Side-chain swaps in a nanobody against a HAD hydrolase-like protein

The target is a HAD hydrolase-like protein from Bacillales, possibly one domain of it: MMKNYEYILFDLDGTLSDPKIGITKSVQYALKRMGITENNLDYLESFIGPPLQQSFLEFYSFDEPQIQTAITHYRERFIDKGMYENTLYEHIPSLLQELSDNGHTLVIATSKPTVFAEEILKYFNIHHHFDLIVGSNLDGTSTSKTEIIQHILHHYSDQPKGSFIMIGDRKHDIIA

The starting nanobody: EVQLVESGGGLVQAGGSLRLSCVASGISISGNVMAWYRQPPGNERDWVATIIKTYGFYADSVKGRFTVSRDNAKNTLYLQMNSLEPEDTATYYCWDRENEIWGQGTLVTVSS

Co-folded model of the target and the binder:
Amino acid sequence: MMKNYEYILFDLDGTLSDPKIGITKSVQYALKRMGITENNLDYLESFIGPPLQQSFLEFYSFDEPQIQTAITHYRERFIDKGMYENTLYEHIPSLLQELSDNGHTLVIATSKPTVFAEEILKYFNIHHHFDLIVGSNLDGTSTSKTEIIQHILHHYSDQPKGSFIMIGDRKHDIIA
Amino acid sequence: EVQLVESGGGLVQAGGSLRLSCVASGISISGNVMAWYRQPPGNERDWVATIIKTYGFYADSVKGRFTVSRDNAKNTLYLQMNSLEPEDTATYYCWDRENEIWGQGTLVTVSS
Repeated sequence: MMKNYEYILFDLDGTLSDPKIGITKSVQYALKRMGITENNLDYLESFIGPPLQQSFLEFYSFDEPQIQTAITHYRERFIDKGMYENTLYEHIPSLLQELSDNGHTLVIATSKPTVFAEEILKYFNIHHHFDLIVGSNLDGTSTSKTEIIQHILHHYSDQPKGSFIMIGDRKHDIIA
Repeated sequence: EVQLVESGGGLVQAGGSLRLSCVASGISISGNVMAWYRQPPGNERDWVATIIKTYGFYADSVKGRFTVSRDNAKNTLYLQMNSLEPEDTATYYCWDRENEIWGQGTLVTVSS
């Protein structure tokens, strides 16, 4: 009962899947390449959700060149291993199927780059449930949730905003 | 039989170039995540490059020197290696993520 909403927008990380191992280990790798040792992966869980640029700035006070270098290192491990160190929540496939069967249009809205989000959804074999997958650009632009949601609303410009609901746009994940 | 076969390795002087090929048979690589790895003598396999759709991603050590690409009509993955250095010496392996198969490897030796 996604109520009366025709369009249901899902965040990916922490909403459909648990990316903790892949993200925290890829951040740990990037920090090590930047000369920072962090052995406690639990401390790196704050990187799950926000754009990488924002987190490196906020938690480590990196300047812009350091942020770009850290993202490069992060992606080295993320593409090699981290993307697939990810666990789909057990109830998600049945939930998505039920929502599709009830006539809802399902959409991904994530701060993760679109190309990575698409690959992760394909890896989990749930990509076919989604009419549209919207993430950020690889160059780090369009990372805010507001920009991503506005892109989605523009794509479905014929539809009133009241037809849309976002799940997982806050720390309080509705899927939990 | 499904297989990936690498070729194009060999001996090259530092600063030189090579192009590796990985021909797939029994599967289509179109749309698959494909990657190149390398195993330096006496070491573990290291990630080199990955292609997702049309986007290439590279390890820091090869960025700007190596280019991954594919030709769907020939069912072939490529690695163009420019400005080769002695530390690029390794056996290079092709990998298909979706089918989880490796090629046999092709040896690249870069001399000083």

The site is mostly helical. Nonpolar target residues I79, V115 and F116, together with L138 from a loop, meet the binder's CDR2. Around them lie the target's acidic E76, D80, E118 and E119, its basic K122, and H73 and Y84, which the binder reaches with its three CDRs and its framework. Numbering is sequential along each chain, not by an antibody scheme.

Every structure and binding effect here is a computed estimate, presumably reasonable but never measured. Each trial is made on the working design, the best one so far, and is compared with it.

Trial 1. I52M changes a CDR2 residue that rests against target V115 and F116. The variant is predicted to bind better and becomes the working design. M52 keeps those contacts and also reaches target M83. Methionine is longer and more flexible than the β-branched isoleucine, which probably lets it cover more of this nonpolar surface.

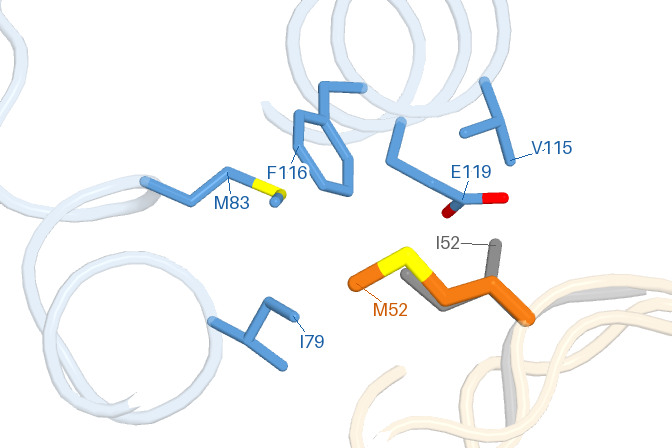
I52M near target M83, V115 and F116, with the old side chain gray, the new one orange and target residues blue. Here and below, any dashes link polar atoms that lie close in one sampled model; the description keeps to bonds found in a majority of the models.

Trial 2. F57M replaces the CDR2 ring that lies against target I79, F116 and L138. Predicted affinity falls sharply, and the swap is dropped. The variant has no reliable placement on the target, so its contacts cannot be read. Methionine is nonpolar too, but a flexible chain may be a poor substitute for a broad, rigid ring.

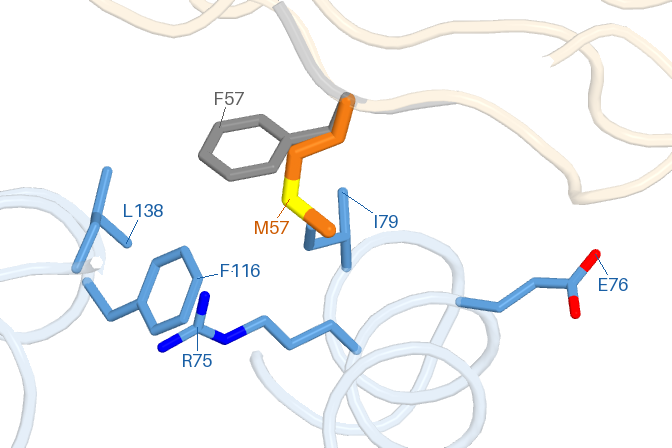
F57M laid onto the working design's pose, near target I79, F116 and L138.

Trial 3. F57L puts a branched aliphatic side chain at the same spot among target I79, F116 and L138. It is predicted to weaken binding greatly, with no dependable pose, and F57 stays. Leucine is shorter than phenylalanine and lacks its flat face, so nonpolar character alone seems insufficient.

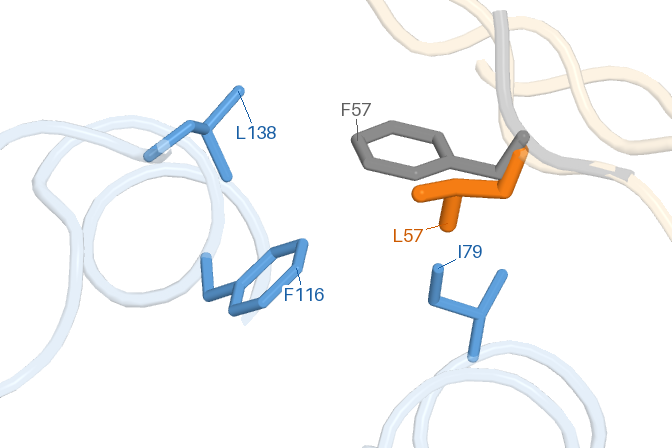
F57L laid onto the working design's pose, beside target I79, F116 and L138.

Trial 4. F57H offers target I79, F116 and L138 a different aromatic ring. This variant is predicted to bind far worse and is set aside. Its position on the target is uncertain. Histidine is flat but smaller and more polar, and its ring nitrogens would probably lack hydrogen-bond partners among these side chains.

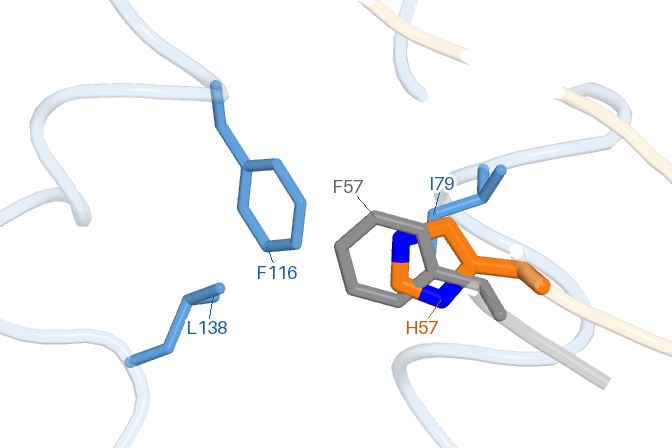
F57H with target I79, F116 and L138.

Trial 5. V33L+F57P enlarges a CDR1 valine that touches target E119 and exchanges the ring on I79, F116 and L138 for proline. The pair is predicted to impair binding severely, no trustworthy complex emerges, and neither swap is kept. Proline removes the aromatic surface and constrains the backbone, while leucine adds nonpolar bulk beside a charge. Their effects cannot be separated.

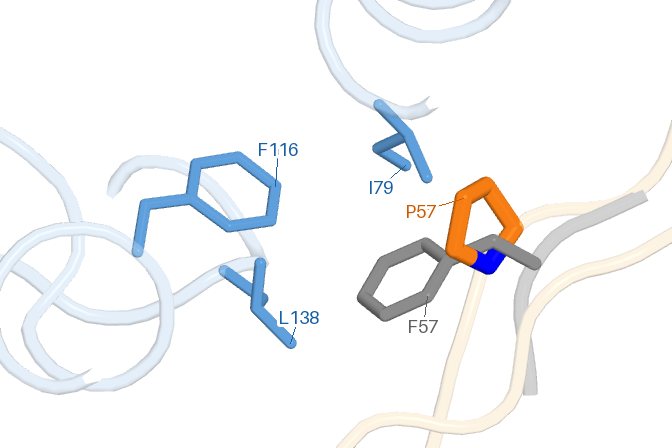
F57P laid onto the working design's pose, near target I79, F116 and L138.

Trial 6. R97Y alters a CDR3 arginine that lies against target Y84 and, in the starting design, also hydrogen-bonds to the backbone of D80. Predicted affinity falls steeply, so R97 remains. The variant finds no settled pose. Tyrosine could in principle stack on Y84, but it lacks the flexible reach and positive charge that may suit a spot near the acidic D80.

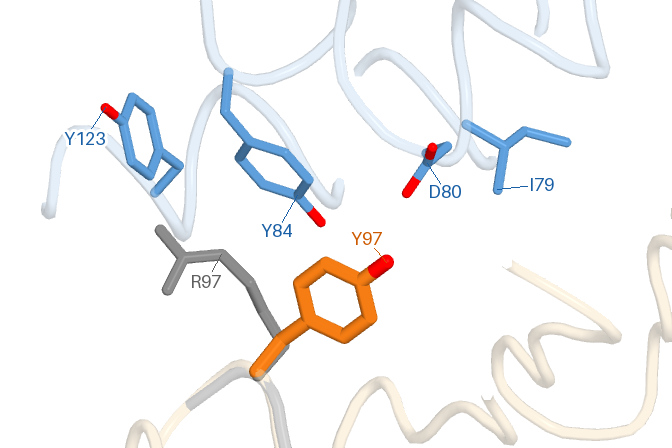
R97Y laid onto the working design's pose, near target D80, Y84 and Y123.

Trial 7. N32K+M52I changes a CDR1 residue with no consistent target contact and reverses the CDR2 swap that touches target M83, V115 and F116. The variant is predicted to bind much worse, cannot be placed reliably, and is discarded. It amounts to the starting design plus N32K, which points to the lysine as part of the problem. The contacts do not explain this, though N32 may help shape its loop.

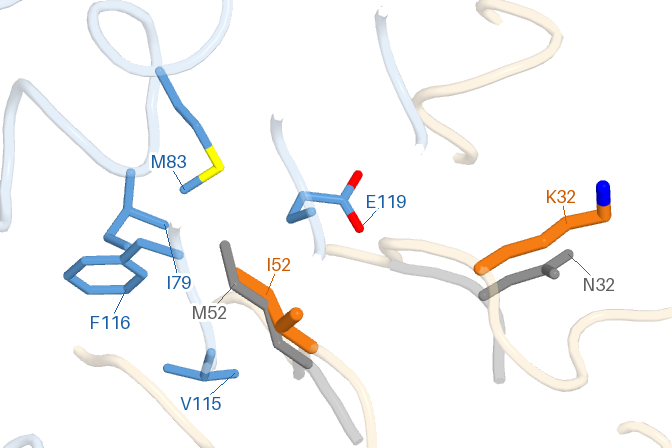
N32K+M52I, with target M83, V115, F116 and E119.

Trial 8. Y55M+R97L replaces the CDR2 tyrosine on target V115 and L138 and the CDR3 arginine on Y84. Together they are predicted to weaken binding greatly, and both are dropped. No credible pose is available to inspect. One swap loses a ring and the other a charge, and this trial cannot say how much each matters.

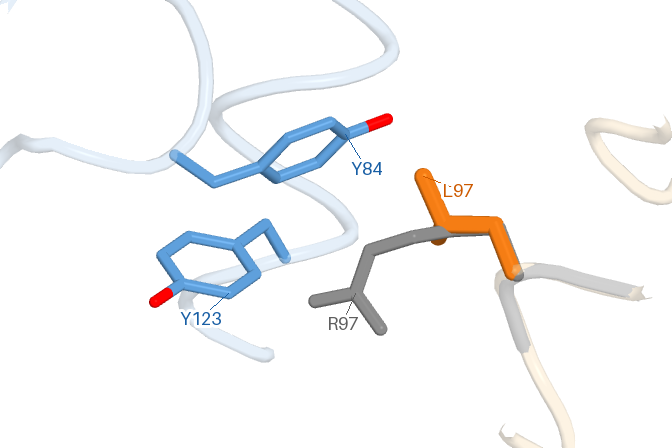
R97L laid onto the working design's pose, near target Y84 and Y123.

Trial 9. F57W sets a larger aromatic group where phenylalanine meets target I79, F116 and L138. Predicted affinity falls a long way, the binder's placement becomes doubtful, and F57 is retained. The indole may be too bulky for the space. Alongside the smaller replacements, this suggests that the spot selects for size and shape as well as nonpolar character.

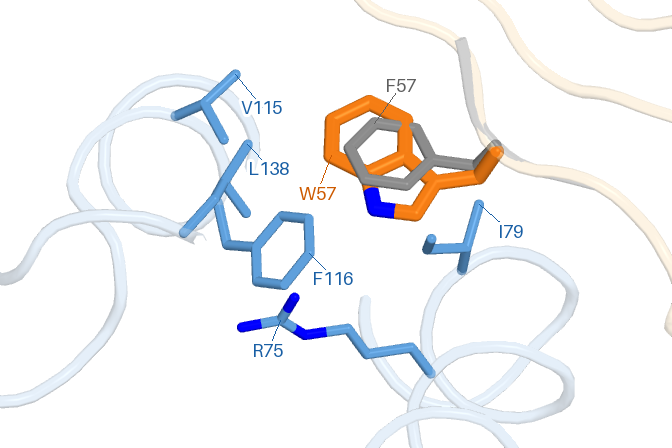
F57W laid onto the working design's pose, among target I79, V115, F116 and L138.

Trial 10. Y55F+A59K removes the hydroxyl from the ring on target V115 and L138 and lengthens a CDR2 alanine that only grazes E76. The combination is predicted to impair binding badly and is not carried forward. It yields no dependable complex. The contacts offer no clear reason, since the ring survives and lysine might have paired with E76. Crowding by the lysine or loss of the hydroxyl could be responsible.

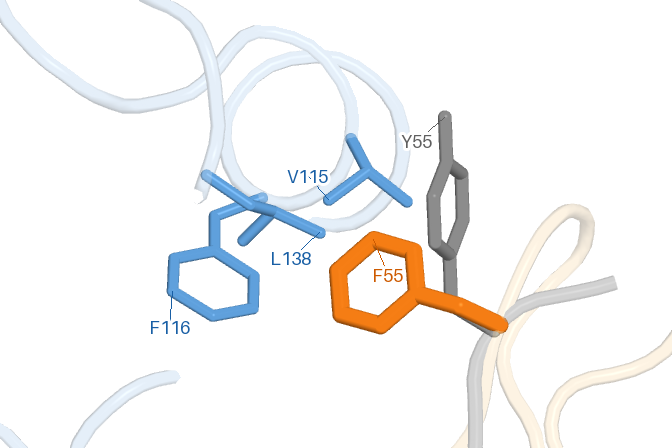
Y55F laid onto the working design's pose, near target V115, F116 and L138.

Trial 11. T50V+K53Y changes two CDR2 residues, a threonine against target I79 and a lysine that forms a salt bridge with E118. The variant is predicted to bind far worse, with an uncertain pose, and the working design stands. Valine keeps roughly the shape of threonine without its hydroxyl, while tyrosine cannot form a salt bridge. The lost charge is a plausible cause, but the pair does not isolate it.

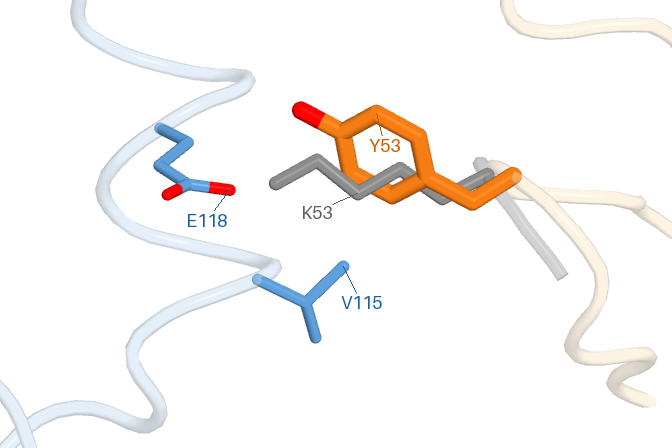
K53Y laid onto the working design's pose, near target V115 and E118.

Trial 12. R97L, now alone, shortens and neutralizes the side chain on target Y84. It is predicted to weaken binding drastically and is dropped. Again there is no reliable pose. As with tyrosine, the loss of arginine's long, charged side chain is the likely cause. This swap could account for trial 8 by itself, leaving the effect of Y55M unknown.

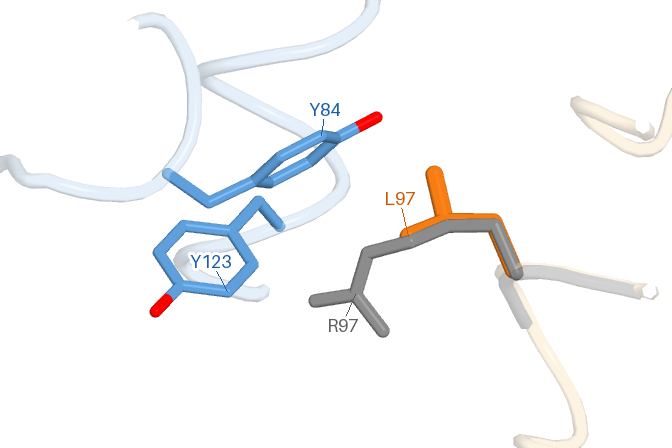
R97L laid onto the working design's pose, beside target Y84 and Y123.

Trial 13. Y55W enlarges the CDR2 ring that covers target V115 and L138. Predicted affinity falls heavily, no convincing complex forms, and Y55 stays. Tryptophan may fit this surface poorly. Every replacement tried here also removes the tyrosine hydroxyl, though no hydrogen bond from that group to the target is seen.

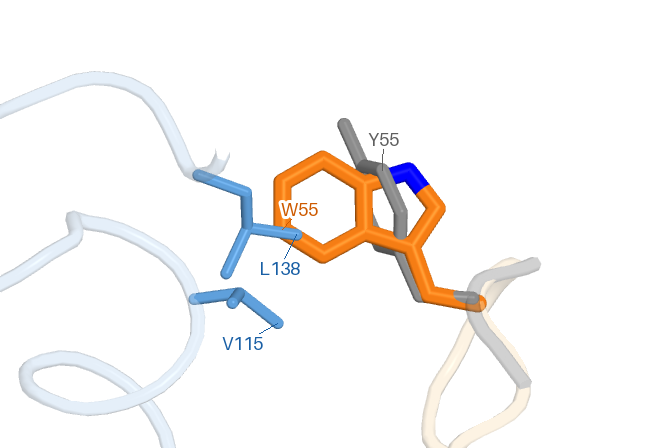
Y55W laid onto the working design's pose, near target V115 and L138.

Trial 14. K53Y, on its own, replaces the lysine paired with target E118. The variant is predicted to bind much worse and is set aside. Its pose is unreliable. The salt bridge probably helps anchor CDR2 at the edge of the nonpolar patch, although tyrosine's bulk may also interfere. This swap is enough to explain trial 11, so T50V remains unjudged.

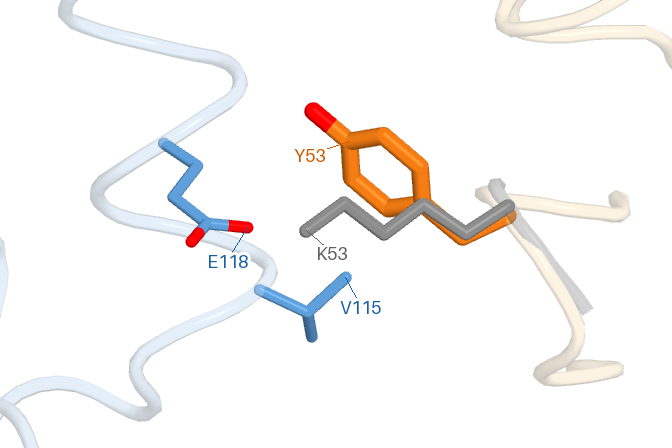
K53Y with target V115 and E118.

Trial 15. F57I brings a β-branched side chain to target I79, F116 and L138. It is predicted to impair binding greatly, leaves the pose in doubt, and is not kept. Isoleucine carries its bulk close to the backbone and probably cannot span the gap that phenylalanine fills.

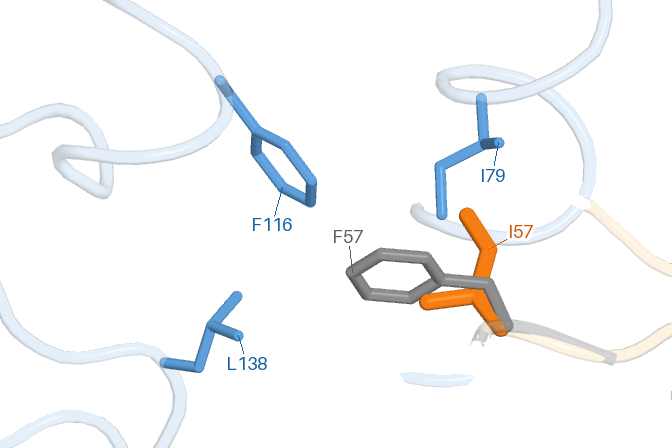
F57I laid onto the working design's pose, among target I79, F116 and L138.

Trial 16. G31D+E98M changes a CDR1 glycine whose backbone hydrogen-bonds to target K122, and a CDR3 glutamate that forms a salt bridge with K122 but also sits close to the like-charged E119. The pair is predicted to strengthen binding, and both swaps enter the working design. D31 makes only glancing contact with K122, while M98 lies against it. Removing the repulsion from E119 may outweigh the lost salt bridge, and D31 keeps a negative charge near the lysine. Neither swap is tested alone, so the credit cannot be divided.

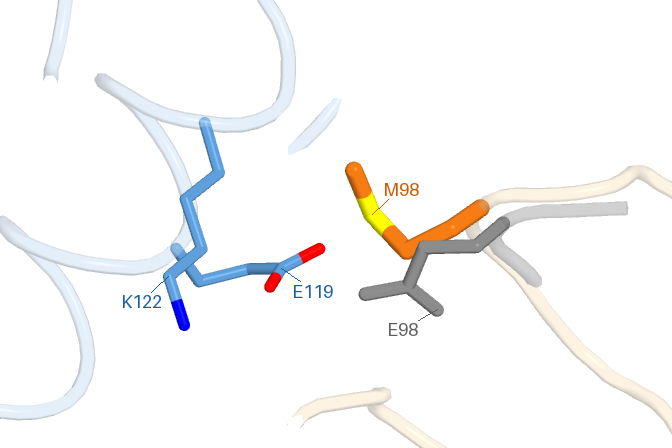
E98M with target E119 and K122.

Trial 17. V33S makes the CDR1 residue against target E119 smaller and polar. Predicted affinity rises sharply, and the swap is carried forward. S33 hydrogen-bonds to E119. Elsewhere, binder M52 now touches E119 as well, and R97 regains its hydrogen bond to the backbone of target D80. A hydroxyl likely suits the carboxylate better than valine's methyl groups do, and the smaller side chain may let the surrounding loops settle closer.

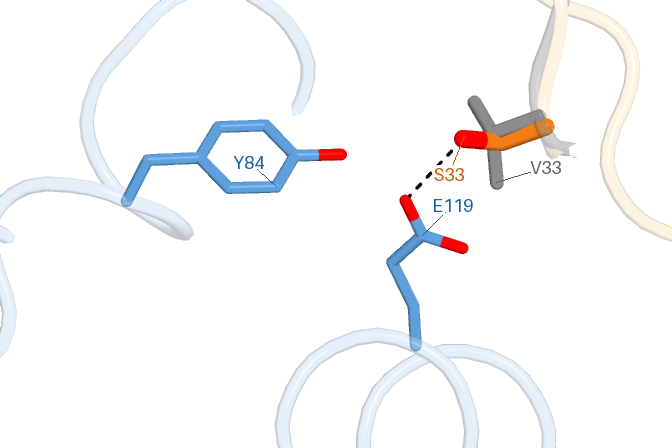
V33S with target Y84 and E119.

Trial 18. R97Y is made on the updated working design, where the arginine rests on target Y84 and hydrogen-bonds to the D80 backbone. The variant is predicted to bind far worse, and R97 is kept. No reliable pose remains. The agreement with trial 6 suggests that arginine's reach and polar tip matter in both backgrounds.

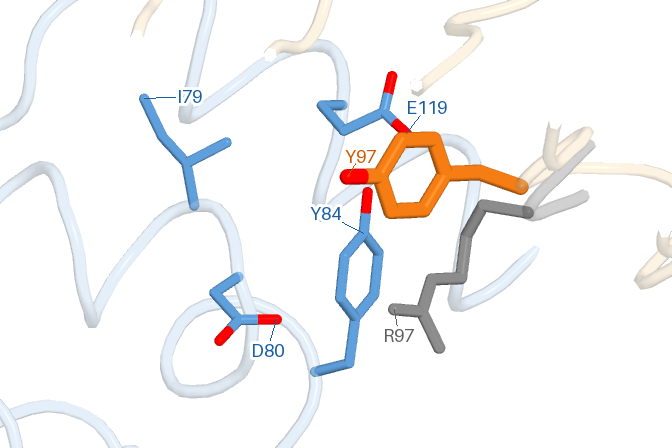
R97Y with target I79, D80, Y84 and E119.

The best design overall is the one from trial 17, carrying G31D+V33S+I52M+E98M: EVQLVESGGGLVQAGGSLRLSCVASGISISDNSMAWYRQPPGNERDWVATIMKTYGFYADSVKGRFTVSRDNAKNTLYLQMNSLEPEDTATYYCWDRMNEIWGQGTLVTVSS

It is predicted to bind far better than the starting design, and its interface is modelled with confidence. In this complex the backbone of binder D31 hydrogen-bonds to target K122, and M98 lies against target E119, K122 and Y123.

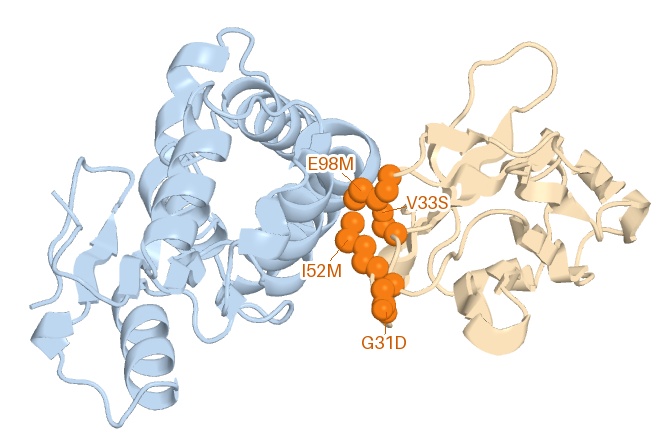
The whole final complex, with the target pale blue, the binder pale orange and the side chains that differ from the start as orange spheres.

Against this target, the predictions favor a closely fitted nonpolar CDR2 surrounded by well-matched polar groups. At the center, they favor phenylalanine at binder position 57 for target I79, F116 and L138, tyrosine at 55 for V115 and L138, and the longer methionine over isoleucine at 52 to reach M83. Around that patch, they favor lysine at 53 for target E118, arginine at 97 for Y84 and the D80 backbone, and a small hydrogen-bonding side chain at 33 for E119. A neutral methionine at 98 and an aspartate at 31 are favored as a pair near target K122.

The binder's framework also contributes in the model, though it is never varied: Y37 hydrogen-bonds to target D80, W47 lies across E76, I79 and D80, and D60 forms a salt bridge with R33 and a hydrogen bond with H73. The predictions argue against smaller, larger or more polar replacements for F57, tryptophan at 55, the uncharged replacements tried at 53 and 97, and probably lysine at 32. They also suggest keeping nonpolar bulk at 33, and possibly negative charge at 98, away from target E119.